Designing a minibinder against an Actinomycetota peroxiredoxin

The target is a peroxiredoxin from Actinomycetota, a member of a family of peroxide-reducing enzymes.

Target sequence, possibly one domain of the protein: MPEIGDIAPDFTLKETFDTSVTLSDYRGKQNVLLFFHPFSYTEICEGEICELRDDARYERDDLVILNVACDAWPIRQAYKEQLGANGVFLADFWPHGVASKAYGVFDEEWGTCMRGTFLIDMEGVIREKTVNMFIGDRRDQSNYLDSLS

Starting design, an 81-residue minibinder: GTMTAKDLLNLLLKAAREIAGNDPEFIQIGREFYERFMDDVGRDPEKDLDVVLTEEEKGHAERILAQAKLYLRIQLKRKNQ

The binder lays its second and third helices across a target helix and the loops beside it. From helix 2, F33 rests on target P74, R36 lies against target F17 and W73, and D40 meets target W94, with a backbone hydrogen bond between them. Along helix 3, E56, H60, R63 and I64 cover the target loop bearing F93, W94 and H96. Binder Q67 hydrogen-bonds to target D71 and the backbone of target A72. Farther on, binder L70, Y71 and I74 cover target P74, I75 and Y41, and binder R78 forms a salt bridge with target E81.

All structures and binding changes here are computed predictions, and none is measured. Each variant is compared with the parent sequence, meaning the best design so far.

1. D40->G with I74->L is predicted to be severely damaging. In the parent sequence, D40 touches target W94 and I74 touches target Y41, but the variant cannot be placed reliably on the target. Glycine may loosen helix 2, and leucine branches differently from isoleucine, so either mutation could be responsible.

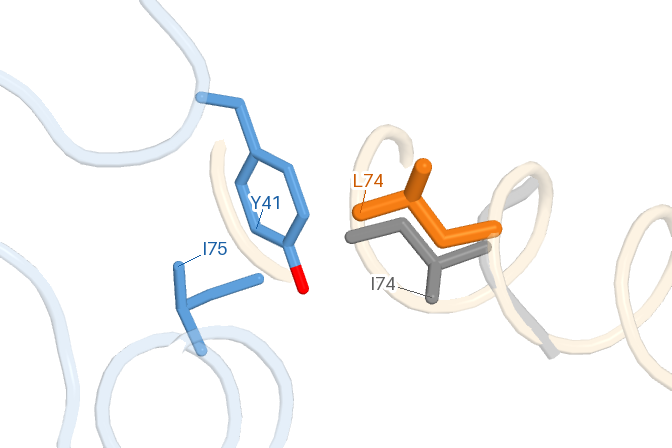
I74->L, overlaid on the parent's pose near target Y41 and I75, with the old side chain gray, the new one orange and target residues blue. Each close-up shows one of several predicted models, with close polar atoms joined by dashes; the text counts only contacts that most of the models share.

2. L53->F, I64->M and Q67->N together come out behind in the prediction. M64 keeps the contact with target F93. The shorter N67 still bonds to the backbone of target A72 but no longer reaches target D71, while binder R63 gains a hydrogen bond to target H96. Position 53, in a binder loop, has no lasting contact in either form.

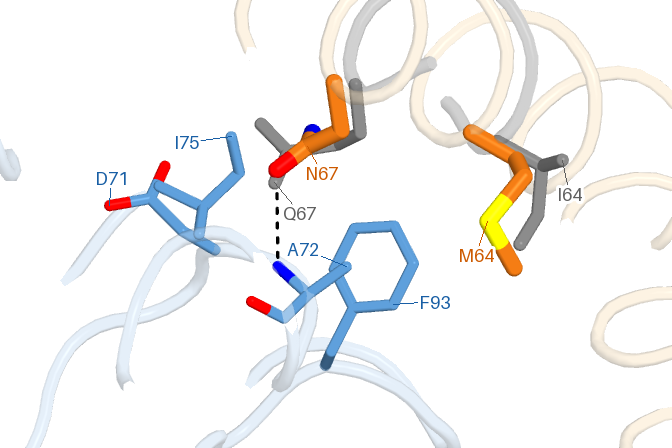
Q67->N and I64->M beside target D71, A72, I75 and F93.

3. G30->A with the same I64->M and Q67->N is predicted to be neutral, and the parent sequence stays. The contacts shift as in variant 2, and neither G30 nor A30 engages the target. The two variants therefore differ through L53->F, G30->A or both, in a way the contacts do not explain.

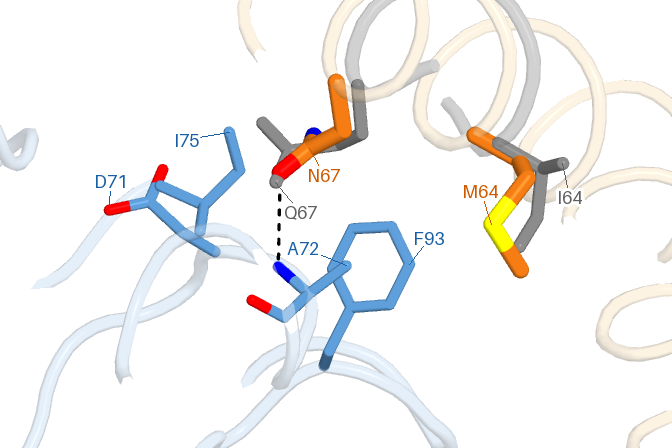
Q67->N and I64->M facing target D71, A72, I75 and F93.

4. D39->I is predicted to weaken binding sharply. D39 only grazes target F17, yet with isoleucine no dependable binding arrangement emerges. So faint a contact hardly accounts for the result. The acidic charge may matter, or a beta-branched residue may suit this part of helix 2 poorly.

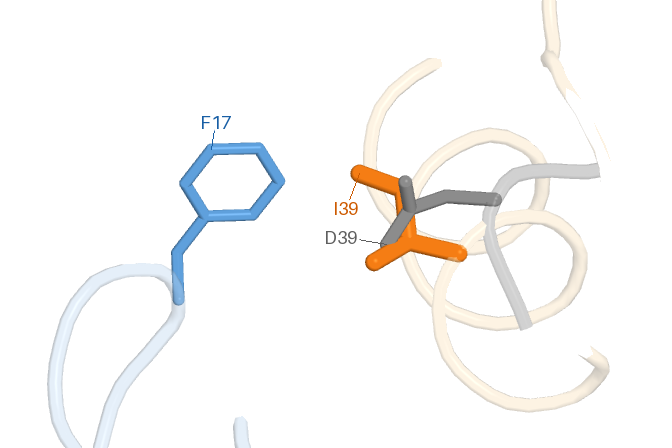
D39->I next to target F17.

5. Q67->Y with L70->M is predicted to be highly deleterious. The parent has Q67 bonded to target D71 and A72, and L70 against target I75, whereas the variant's placement is uncertain. A tyrosine ring may be too bulky for the glutamine's site, though methionine could share the blame.

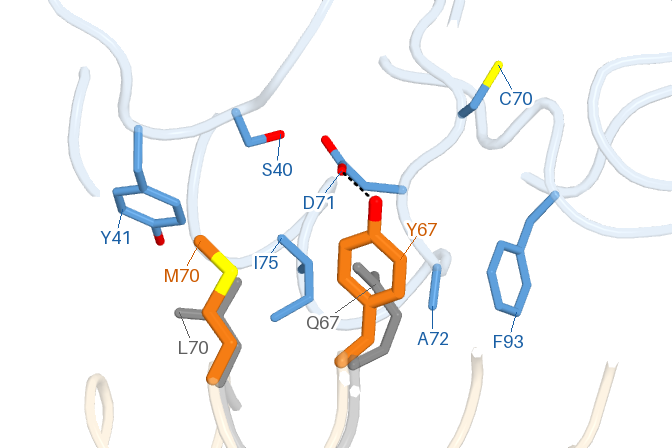
Q67->Y and L70->M among target residues including Y41, D71, A72, I75 and F93.

6. E35->V, R43->L and I64->M are predicted to strengthen binding, and all three enter the parent sequence. M64 lies on target F93 as isoleucine did, and its flexible side chain may fit the ring better. Binder positions 35 and 43 trade charged for nonpolar side chains without consistently touching the target, so any effect of theirs is probably indirect. No single mutation can take the credit.

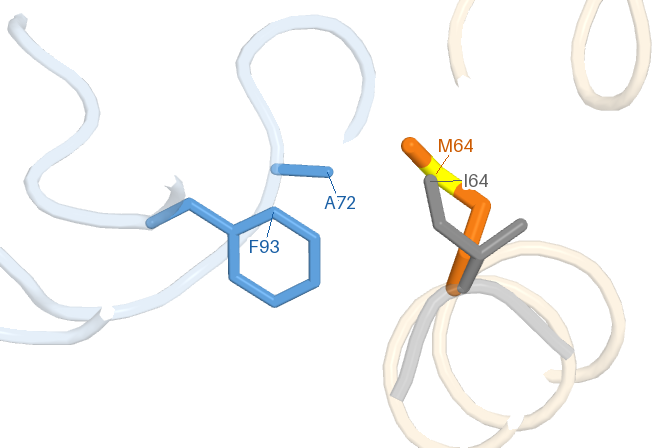
I64->M with target A72 and F93.

7. Q67->E with L70->K comes out far behind in the prediction, with no trustworthy docked structure. Glutamate would put a negative charge where glutamine bonds to target D71, and lysine a positive one where leucine covers nonpolar target I75. Both are plausible costs, but they are not separated here.

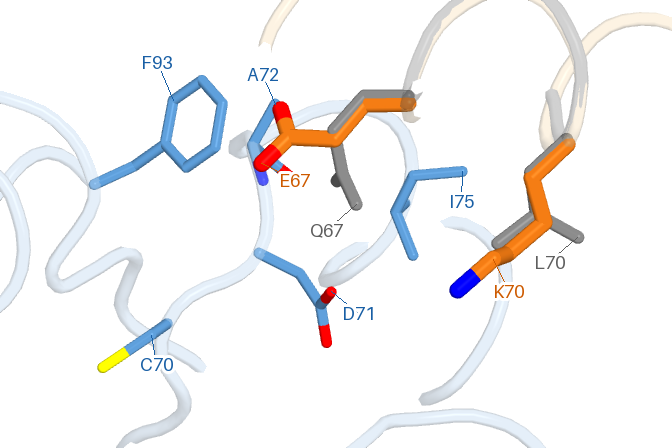
Q67->E and L70->K, overlaid on the parent's pose near target D71, A72, I75 and F93.

8. D39->Y is predicted to diminish binding greatly. In the current parent, D39 forms a salt bridge with target K14 and rests on target F17, and tyrosine keeps neither contact. Binder R36 also loses its packing on target P74, as does binder R78 on target A78. Alongside variant 4, this suggests that position 39 needs an acid.

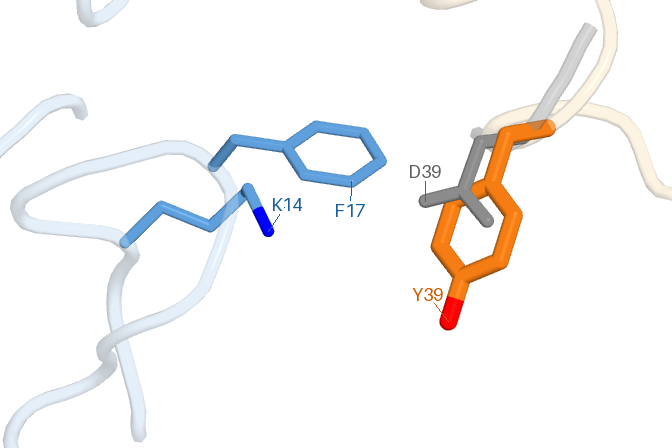
D39->Y near target K14 and F17.

9. E56->I with Q67->T is predicted to be very damaging. E56 ordinarily lies against target W94 and Q67 bonds to target D71 and A72, but this variant finds no convincing placement. Threonine may be too short to make those bonds, and two beta-branched residues may strain helix 3.

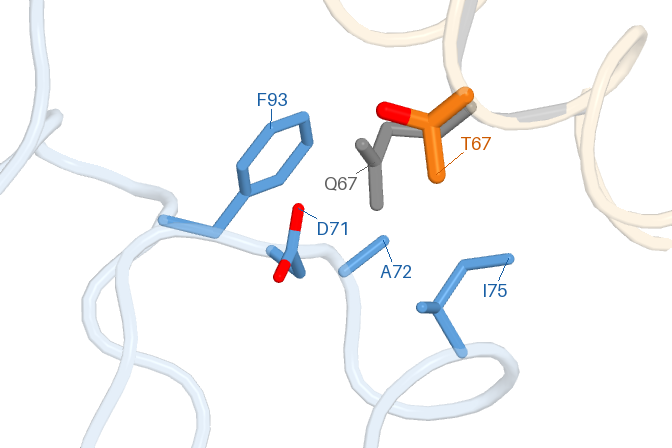
Q67->T, overlaid on the parent's pose beside target D71, A72, I75 and F93.

10. F33->W with V41->L comes out ahead in the prediction, and both are carried forward. The larger ring of W33 keeps target P74 and also reaches target A72, while L41 touches target W94 as valine did. Binder D40 gains a salt bridge with target K14, and binder R63 a hydrogen bond to target H96. Fuller nonpolar packing may explain the gain, though each mutation's share is unknown.

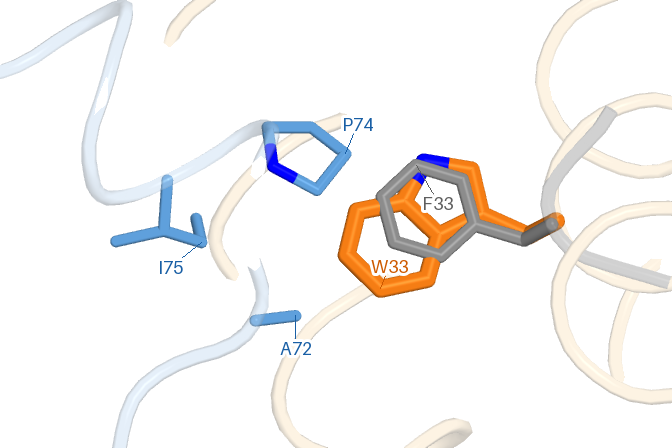
F33->W against target A72, P74 and I75.

11. R36->Y is predicted to boost binding and joins the parent sequence. Tyrosine touches the same target residues as arginine: F17, W73 and P74. These form a patch of rings, which an aromatic side chain probably suits better than a flexible, charged one. The gain comes even though binder D40 loses its salt bridge with target K14.

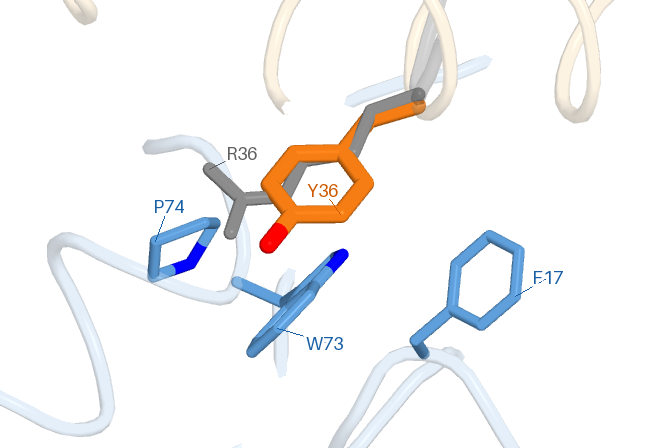
R36->Y among target F17, W73 and P74.

12. D39->E leaves predicted binding essentially unchanged and is not kept. Glutamate preserves both the salt bridge with target K14 and the contact with target F17. Set against isoleucine and tyrosine, it supports the inference that charge matters more here than exact length.

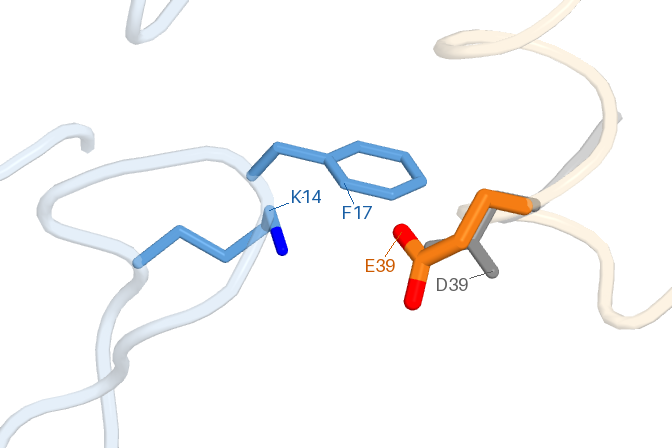
D39->E beside target K14 and F17.

13. D40->F, Q67->K and I74->G are together predicted to be strongly deleterious. They alter the residues facing target W94, D71 and Y41, respectively, and the binder's position becomes unclear. Lysine might seem a natural partner for target D71, but the accompanying bulky ring and a glycine within helix 3 prevent any separate verdict on it.

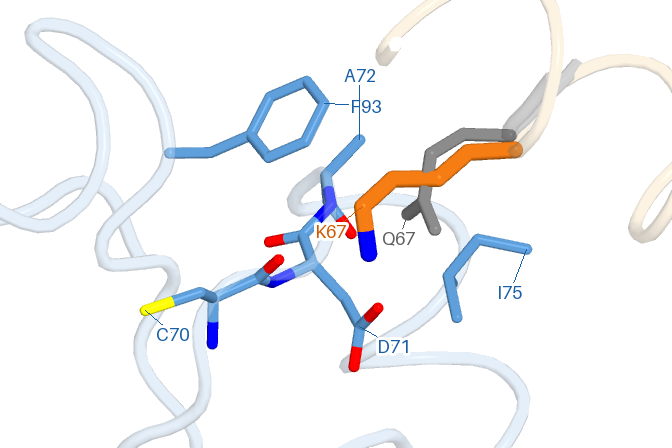
Q67->K, overlaid on the parent's pose near target D71, A72, I75 and F93.

14. D40->M alone is predicted to weaken binding markedly. Methionine retains the packing and backbone hydrogen bond with target W94 and adds target F93, while binder V35 now reaches target F17. These contacts do not explain the loss. Aspartate's charge or small size may matter, and extra contacts evidently need not improve a design.

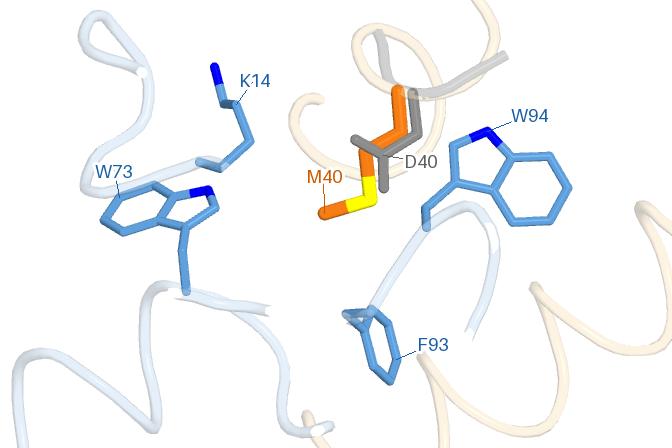
D40->M with target K14, W73, F93 and W94.

15. W33->E is predicted to be tolerated, and the parent keeps tryptophan. Glutamate gives up target A72 and only brushes target P74, while binder R78 regains its packing on target A78. A large ring at position 33 thus seems dispensable in this setting, a caution against crediting tryptophan for variant 10.

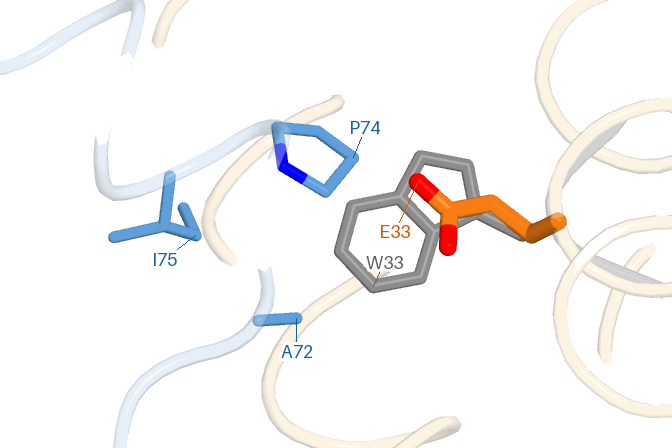
W33->E near target A72, P74 and I75.

16. M64->I with Q67->D comes out level in the prediction and is not adopted. I64 still meets target F93. D67 replaces the hydrogen bond to target D71 with a close approach of like charges, yet it keeps the bond to the target A72 backbone and the packing on target I75 and F93. Those retained contacts may matter most, and charge at position 67 alone seems unlikely to explain variant 7.

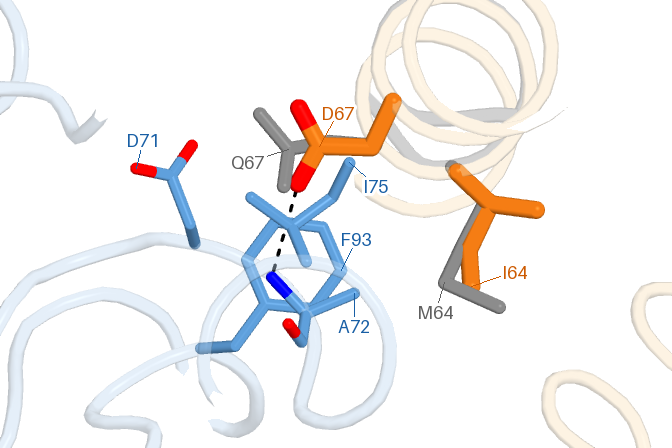
Q67->D and M64->I beside target D71, A72, I75 and F93.

17. Y36->W is predicted to be neutral, so tyrosine remains. Tryptophan covers target F17, W73 and P74 just as tyrosine does, suggesting that this patch accepts either aromatic side chain and gains little from the larger one.

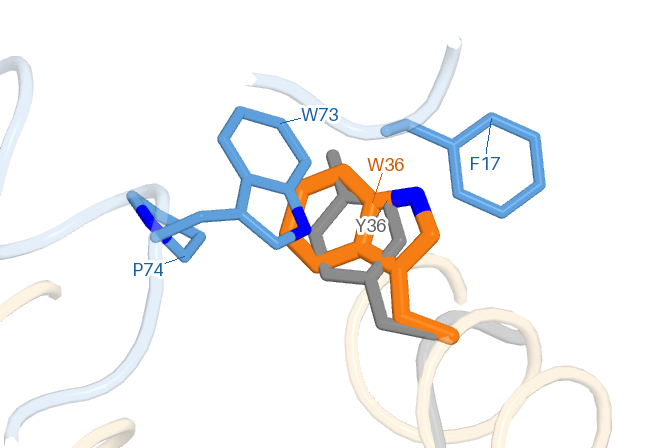
Y36->W against target F17, W73 and P74.

The best design overall is variant 11, which carries F33->W, E35->V, R36->Y, V41->L, R43->L and I64->M. It comes out far ahead of the starting design in the prediction, and its interface is modelled with confidence.

Final sequence: GTMTAKDLLNLLLKAAREIAGNDPEFIQIGREWYVYFMDDLGLDPEKDLDVVLTEEEKGHAERMLAQAKLYLRIQLKRKNQ

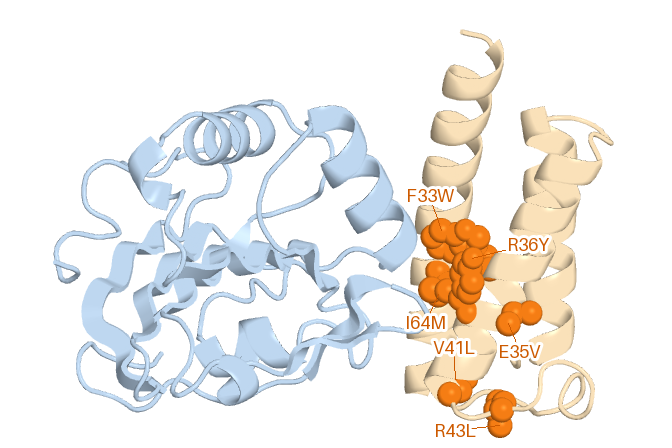
The whole final complex, with the target pale blue, the binder pale orange and side chains that differ from the start as orange spheres.

Against this target, the predictions favor a binder that covers the exposed rings with aromatic and nonpolar side chains while keeping a few well-placed polar ones. On helix 2, the clearest preferences are tyrosine or tryptophan at 36 for target F17, W73 and P74, an acid at 39 for target K14, and aspartate at 40 beside target W94. Binder L41 on target W94 and binder M64 on target F93 belong to favorable combinations, as do binder V35 and L43, but none is tested alone. Position 33 accepts either tryptophan or glutamate.

On helix 3, the predictions favor a polar residue at 67 that bonds to the backbone of target A72. Glutamine does this, and asparagine or aspartate can serve in some combinations. Binder E56, H60 and R63 line the target loop around W94, while binder L70, Y71, I74 and R78 complete the interface, though their individual importance is untested. The predictions argue most directly against replacing the acids at 39 or 40 with nonpolar or aromatic residues. Tyrosine, glutamate, threonine and lysine at 67 are also best avoided, with the caveat that each fares badly in the company of other mutations.